# Shaping a nanobody against an ArsR-type helix-turn-helix protein

The starting design was a 119-residue nanobody that had no well-defined modelled position on its target, an HTH arsR-type domain-containing protein. All structures and binding outcomes described here were computed, not measured.

Target sequence: MDSDFDEFLHVPARLTIVALLAPASWTEFGFLRDAIGTSDSALSKQLSALAAHGYIEVRKQPGTGGRRTLARLTPHGRKAFVTHAAALERIAAAARAPRPIDSDV

Starting nanobody: EVQLVESGGGLVQPGRSLTLSCAASGFTLSVLFQGWYRQAPGKQRELVAAIVGRAIGYADSVKGRFTISRDNAKNSIYLQMNSLRPEDTALYYCARLVLGEDGQFRIVWGQGTQVTVSS

Here is the predicted structure of the unmutated complex.
Amino acid sequence: MDSDFDEFLHVPARLTIVALLAPASWTEFGFLRDAIGTSDSALSKQLSALAAHGYIEVRKQPGTGGRRTLARLTPHGRKAFVTHAAALERIAAAARAPRPIDSDV
Amino acid sequence: EVQLVESGGGLVQPGRSLTLSCAASGFTLSVLFQGWYRQAPGKQRELVAAIVGRAIGYADSVKGRFTISRDNAKNSIYLQMNSLRPEDTALYYCARLVLGEDGQFRIVWGQGTQVTVSS
Repeated sequence: MDSDFDEFLHVPARLTIVALLAPASWTEFGFLRDAIGTSDSALSKQLSALAAHGYIEVRKQPGTGGRRTLARLTPHGRKAFVTHAAALERIAAAARAPRPIDSDV
Repeated sequence: EVQLVESGGGLVQPGRSLTLSCAASGFTLSVLFQGWYRQAPGKQRELVAAIVGRAIGYADSVKGRFTISRDNAKNSIYLQMNSLRPEDTALYYCARLVLGEDGQFRIVWGQGTQVTVSS
């Protein structure tokens, strides 16, 4: 993917997950599920899609009551997110510029 | 341009409380999530608490001690931090994911406010 705009990532659920993970390290499945307000199965599908795309890493942490699922951005996913976010920020900044010229849309 | 300004940090003793504020200024049409992150010296930044629509999430390390809240009229979010511990010492940042009228997402960061918990 060579464009600044990442169509795979530009899905509300995926973008939200990756944005929450971008400045963080390993983050709990339950945090993401609760923060996104979704079901276990819906979140699991999104994490699986992101992992298959190479943007996140999923890890099971051993625990007393069973396994905990953790997620974190890969270096590839972090770069993709930063590139996508920068493209979005440039578009948003252009829309807010004082006295924008119509030719710049 | 949207800007976020954190405030409320400081030096406190263990067991005390602080309230952090994050006020947004400028144009904001839709906010997809807002949250608090923190970074201790030599550590990676971690996600502390976030509001996404009507849903709220917390890191396990702060559950039951920290509460995130939102005041839409003041365009602000807050982090109530109770029972502070030395391991909560960090630079605390707020962030927003906003959706502009052009349909594009943008992430806005604050400059951070320092919280130091030390006896």

Each mutant was built on the working design, the best one up to that point. Residues are numbered sequentially along each chain, not by an antibody scheme.

## CDR3 and the target's helices

The binder was first modified through Q104A, and its predicted affinity rose. A defined pose emerged, with Ala104 of CDR3 resting against the target's helical Glu89. Trimming glutamine to a methyl group may have let the loop approach the helix. This mutant became the working design.

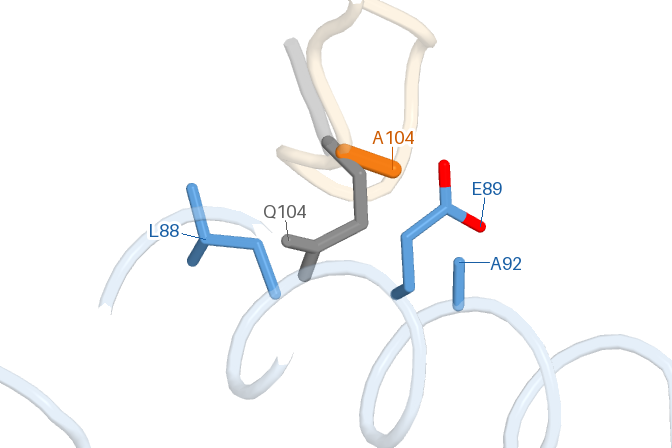
Q104A near target Leu88, Glu89 and Ala92, with the old binder laid onto the new pose (old side chain gray, new orange, target residues blue). Dashes in these pictures mark polar contacts in a single prediction; a bond that most other predictions lack is treated as absent in the text.

With L97F, the binder ranked alongside the working design in predicted binding. In CDR3, Leu97 had touched target Ala19; the larger Phe97 also reached Phe81, while binder Ala55 settled against target Ala35. The added contacts brought no clear benefit, and leucine stayed.

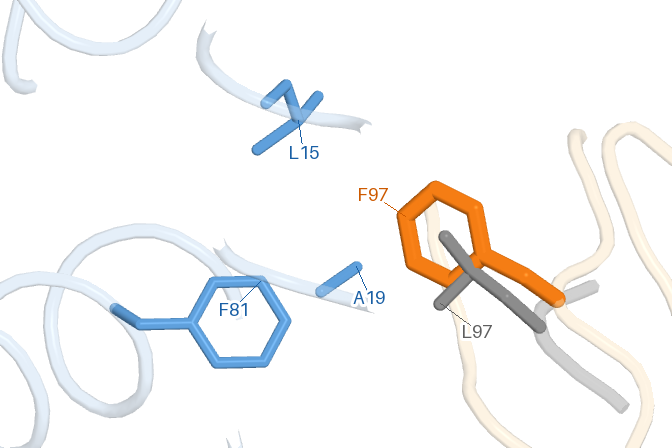
L97F with target Leu15, Ala19 and Phe81.

The pair L97I/I107A was predicted to underperform the working design by a wide margin. Binder Leu97 had met target Ala19, and binder Ile107 had lain against target Pro23 and Phe81, but the mutant could not be placed reliably. Moving one side chain's branch point while shortening the other probably disrupted this hydrophobic patch of CDR3.

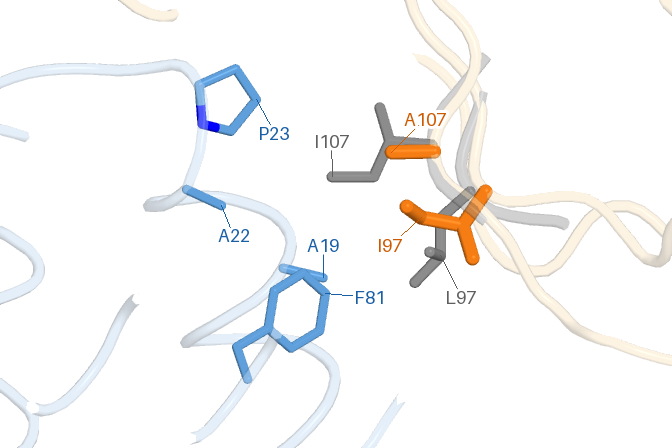
L97I/I107A laid onto the earlier pose, with target Ala19, Ala22, Pro23 and Phe81.

## Across the three binding loops

The Y58H/A104D mutant's modelled binding fell short of the working design's. Tyr58 in CDR2 had grazed target Phe31, and binder Ala104 had contacted target Glu89; afterwards, no dependable pose remained. Aspartate beside glutamate suggested charge repulsion, although the histidine may also have contributed.

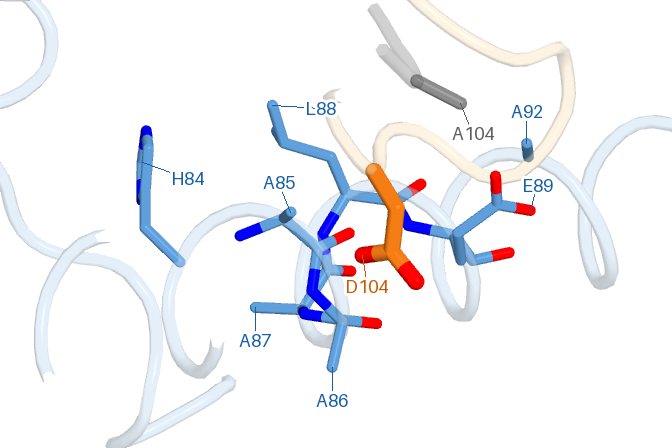
A104D laid onto the earlier pose, with target residues including Ala85, Leu88 and Glu89.

The predicted effect of L29P on binding was neutral. Neither leucine nor proline at this CDR1 position made lasting contact with the target, which may explain why the more constrained residue was tolerated. It was not retained.

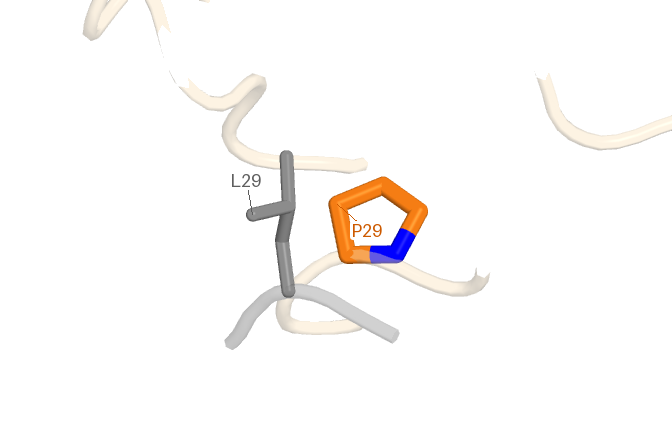
L29P, with no target residue close enough to draw.

Next to be modelled was A59P, and it appeared to impair binding. Ala59 in CDR2 had only brushed target Glu28 and Phe31, yet the pose became uncertain with proline. Because proline restricts the backbone and lacks an amide hydrogen, the cost may have come from a change in the binder's local shape.

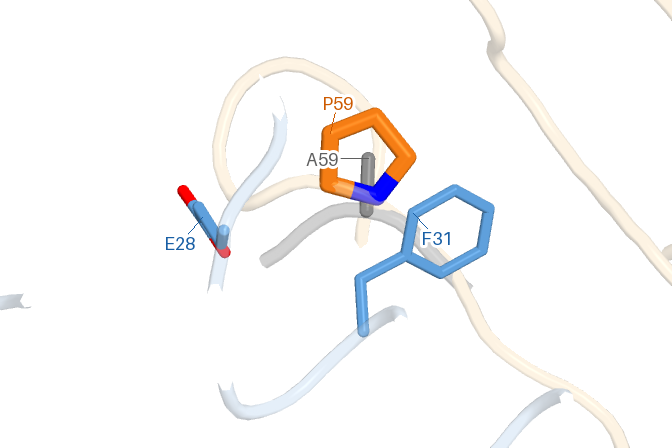
A59P with target Glu28 and Phe31.

Through A55N, the binder's predicted affinity increased. Ala55 in CDR2 had skimmed target residues Asp34 to Gly37, where a helix gave way to a loop. Asn55 fitted against target Ala35 and Gly37 and hydrogen-bonded to the backbone of Ile36. Helix ends often expose unpaired backbone groups, so a short amide was a plausible match. The substitution was carried forward.

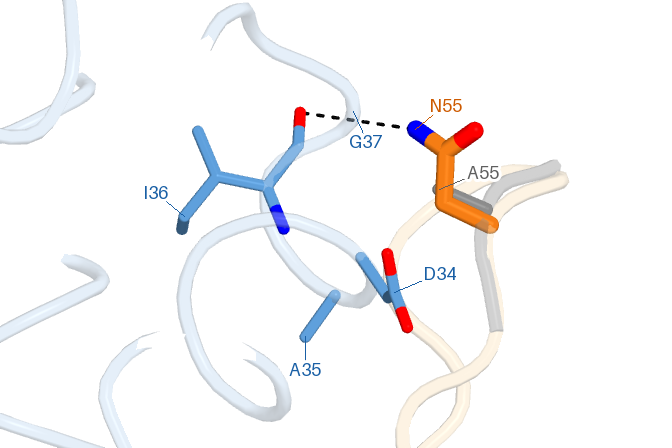
A55N with target Asp34, Ala35, Ile36 and Gly37.

## The base of CDR3

With L97F/I107L, the binder was predicted to rank above the working design. Binder Phe97 kept leucine's contact with target Ala19 and added Leu15 and Phe81, while binder position 107 shifted from target Phe81 to Pro23. L97F alone had been neutral before A55N, so the two side chains may have shared this hydrophobic surface better as a pair, although I107L was never tested alone. Both were kept.

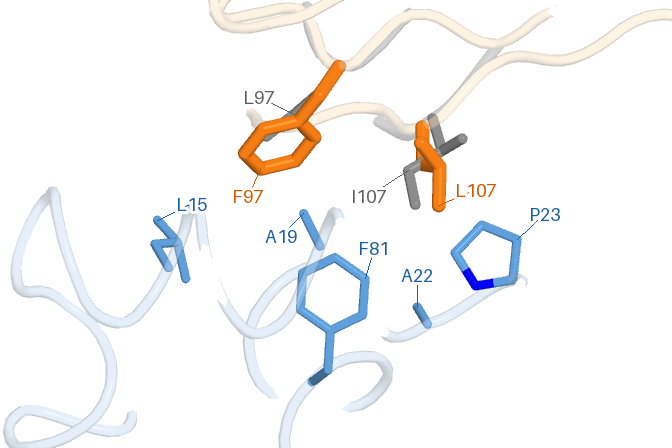
L97F/I107L with target Leu15, Ala19, Ala22, Pro23 and Phe81.

## CDR2 and the helix end

G57K stood far below the working design in computed binding. Binder Gly57 had lain just within reach of target Phe31, Asp34 and Ala35, and lysine left no convincing pose. Although a positive charge near Asp34 might have looked attractive, the site probably lacked room or needed glycine's backbone freedom.

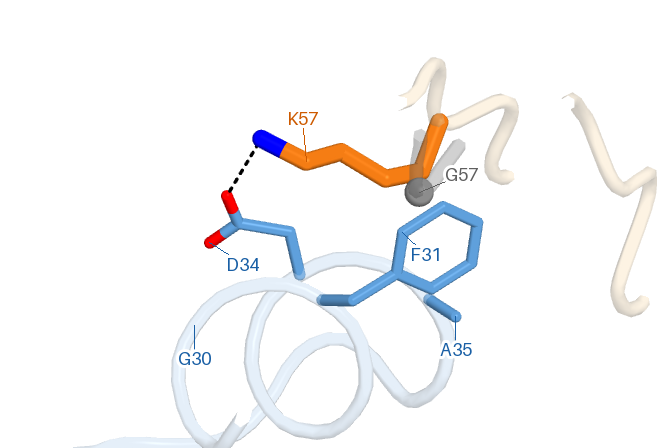
G57K with target Gly30, Phe31, Asp34 and Ala35.

The N55W mutant's predicted binding trailed the working design's badly. Tryptophan lay against target Asp34 and Ala35 but gave up asparagine's Gly37 contact and its hydrogen bond to the Ile36 backbone. A salt bridge from binder Asp60 to target Arg68 also disappeared. A large ring apparently could not replace a small, well-placed polar group.

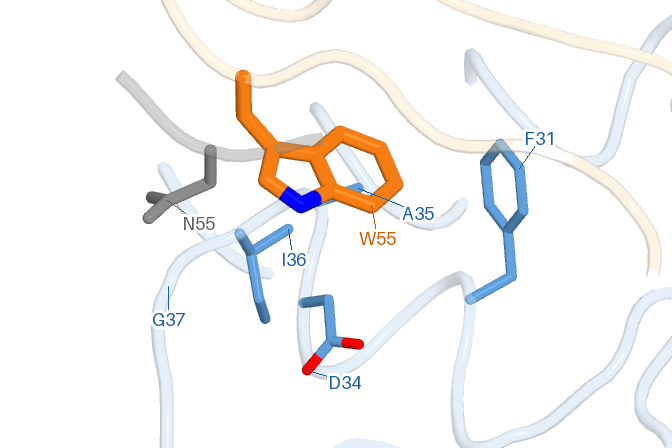
N55W with target Phe31 and Asp34 through Gly37.

## The loop tips

The effect of G100F/D102G on predicted binding was an improvement. Neither new CDR3 residue held a stable target contact, and Asp102's faint contacts with target Ala92 and Arg96 were gone. Elsewhere, binder Phe105 gained packing against target Phe81 and Ala85, while binder Phe97 lost target Leu15. The benefit may therefore have come indirectly, through a reshaped loop. Both substitutions entered the working design, with their separate contributions unknown.

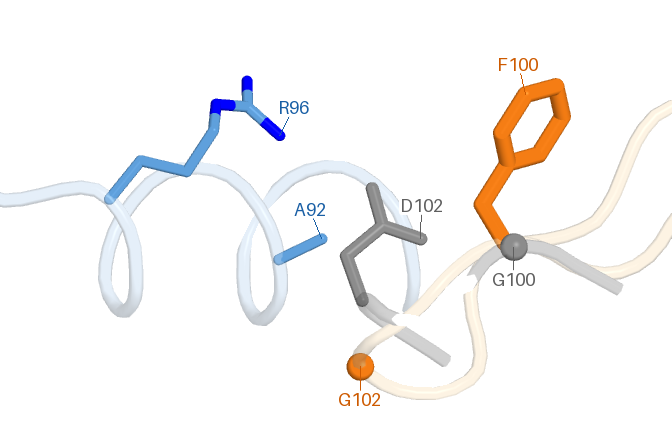
G100F/D102G with target Ala92 and Arg96.

When G53N/I56T was modelled, it appeared to leave binding unaffected. In CDR2, position 53 still had no regular partner, and Thr56 grazed target Asp34 and Ala35 as isoleucine had. Binder Ala104 gained contact with target Leu88, and binder Arg106 formed a salt bridge with target Glu89. The contacts did not explain the lack of gain, and the pair was set aside.

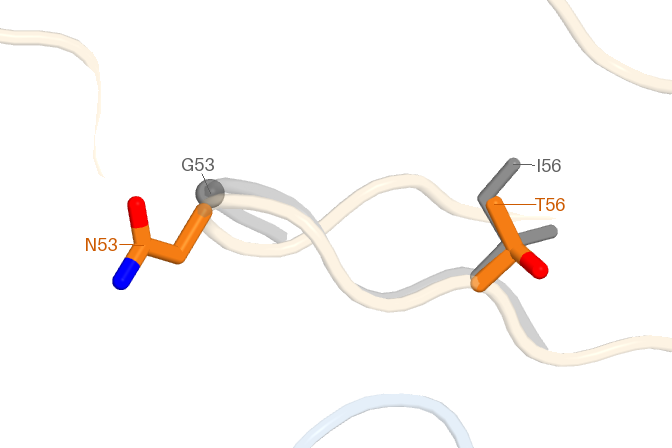
G53N/I56T, with no target residue near enough to show.

## The helical face and its surroundings

Modified through F105L/L107I, the binder lost predicted affinity. Phe105 in CDR3 had spanned target Leu15, Phe81, His84, Ala85 and Leu88, whereas leucine reached only Ala85. Binder position 107 touched target Pro23 with either side chain. Loss of the broad aromatic ring was the likelier cause, though the two substitutions were not separated.

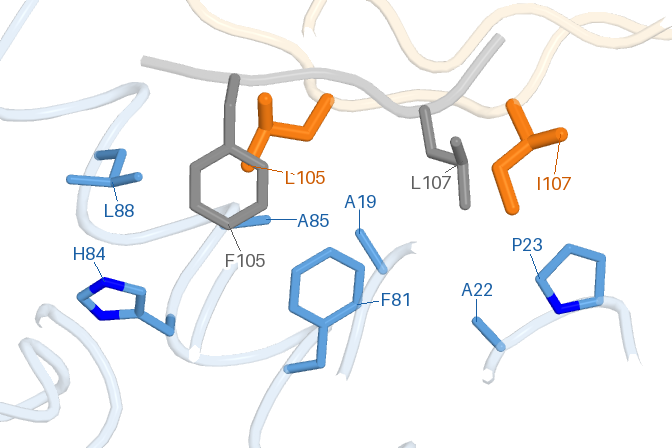
F105L/L107I with target residues including Pro23, Phe81, His84, Ala85 and Leu88.

With G57L/F105L, the binder ranked far below the working design in modelled binding. No reliable pose survived to preserve binder Gly57's light contact with target Phe31, Asp34 and Ala35, or the extensive packing at binder position 105. Crowding in CDR2 may have compounded the loss of the ring, consistent with the earlier mutants at both positions.

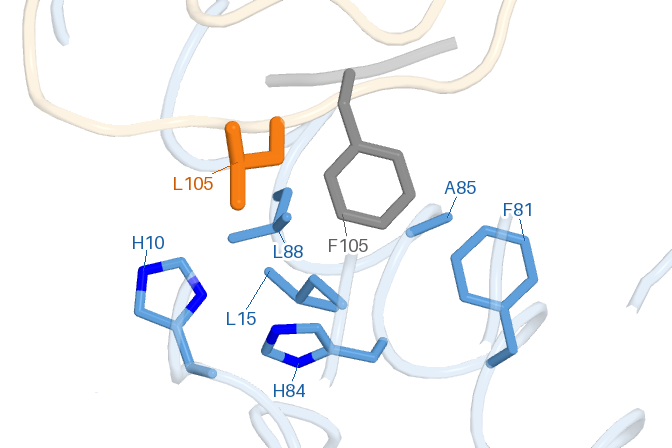
F105L with target His10, Leu15, Phe81, His84, Ala85 and Leu88.

G53N, taken alone, matched the working design in predicted binding. Neither glycine nor asparagine engaged the target consistently, suggesting that this CDR2 glycine, unlike Gly57, had room for a side chain. The working design stayed as it was.

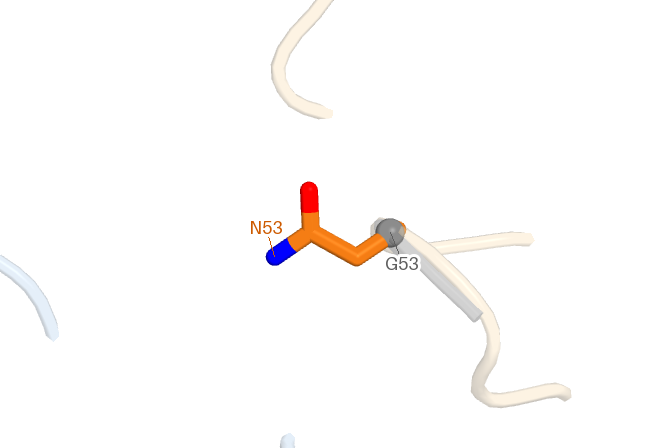
G53N, with no target residue within drawing distance.

The A50H/A104F mutant's computed binding fell well short of the working design's. Ala50 in CDR2 had sat against target Phe31, and Ala104 in CDR3 against target Glu89. With rings replacing both methyl groups, the binder had no settled placement. Either site, or both, may have been too tight for the added bulk.

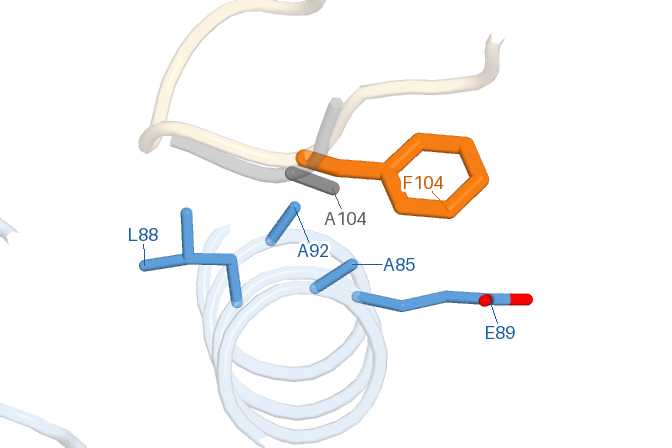
A104F with target Ala85, Leu88, Glu89 and Ala92.

Judged against the working design, the predicted effect of V31T was neutral. Threonine resembles valine in shape but carries a hydroxyl, and neither kept in touch with the target from this CDR1 position. Valine was retained.

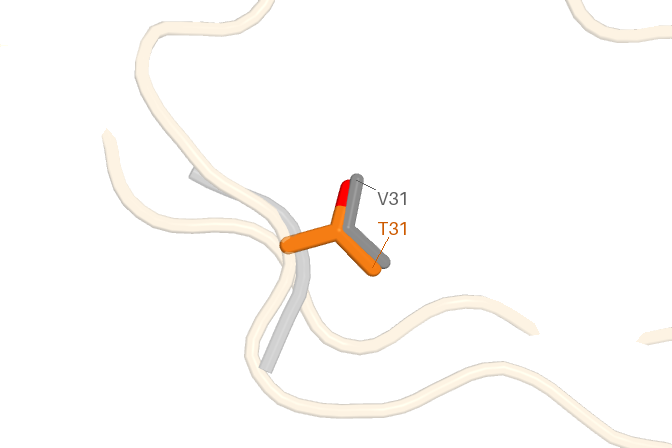
V31T, with no target residue close enough to appear.

## The whole interface

The best design overall carried A55N/L97F/G100F/D102G/Q104A/I107L. It ranked far above the start in predicted binding and had a confidently modelled interface.

Final nanobody: EVQLVESGGGLVQPGRSLTLSCAASGFTLSVLFQGWYRQAPGKQRELVAAIVGRNIGYADSVKGRFTISRDNAKNSIYLQMNSLRPEDTALYYCARFVLFEGGAFRLVWGQGTQVTVSS

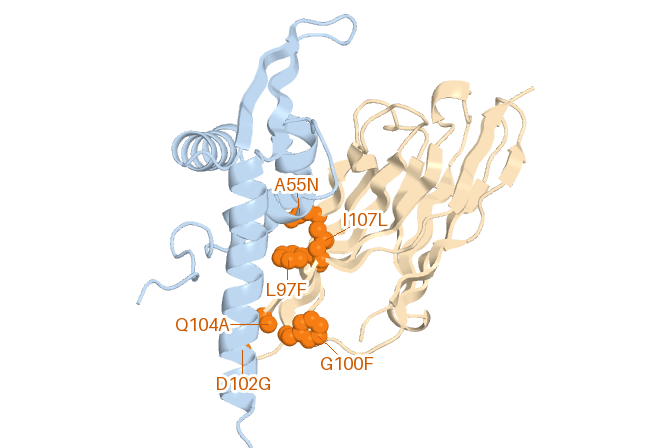
The final complex, with the target pale blue, the binder pale orange and side chains that differ from the start as orange spheres.

Unchanged residues supplied much of this interface. Phe33 in CDR1 covered target Ala19 and Leu20, and framework Leu47 met target Leu20, Thr27 and Phe31. Framework Tyr37, Gln44 and Arg45 hydrogen-bonded to target Leu20, Ser25 and Pro23, respectively. The backbone of binder Asp60 bonded to target Glu28, and binder Lys63 formed a salt bridge with target Asp34, though both binder residues also sat near like charges. None of these positions was varied.

For this target, the predictions favored a hydrophobic CDR3 face: aromatic Phe105 across the patch formed by target Leu15, Phe81, His84, Ala85 and Leu88, and Phe97 paired with Leu107 over target Ala19, Phe81 and Pro23. They also favored Phe100 and Gly102 together, possibly for loop shape. In CDR2, they preferred a compact hydrogen-bonding residue, Asn55, facing the backbone of target Ile36.

Small residues fared best at binder Gly57 and Ala104, and probably at Ala50, which was changed only in a pair. The predictions argued against bulk at these sites or at binder position 55, proline at 59, smaller side chains on the hydrophobic CDR3 face and, more tentatively, an acidic residue facing target Glu89.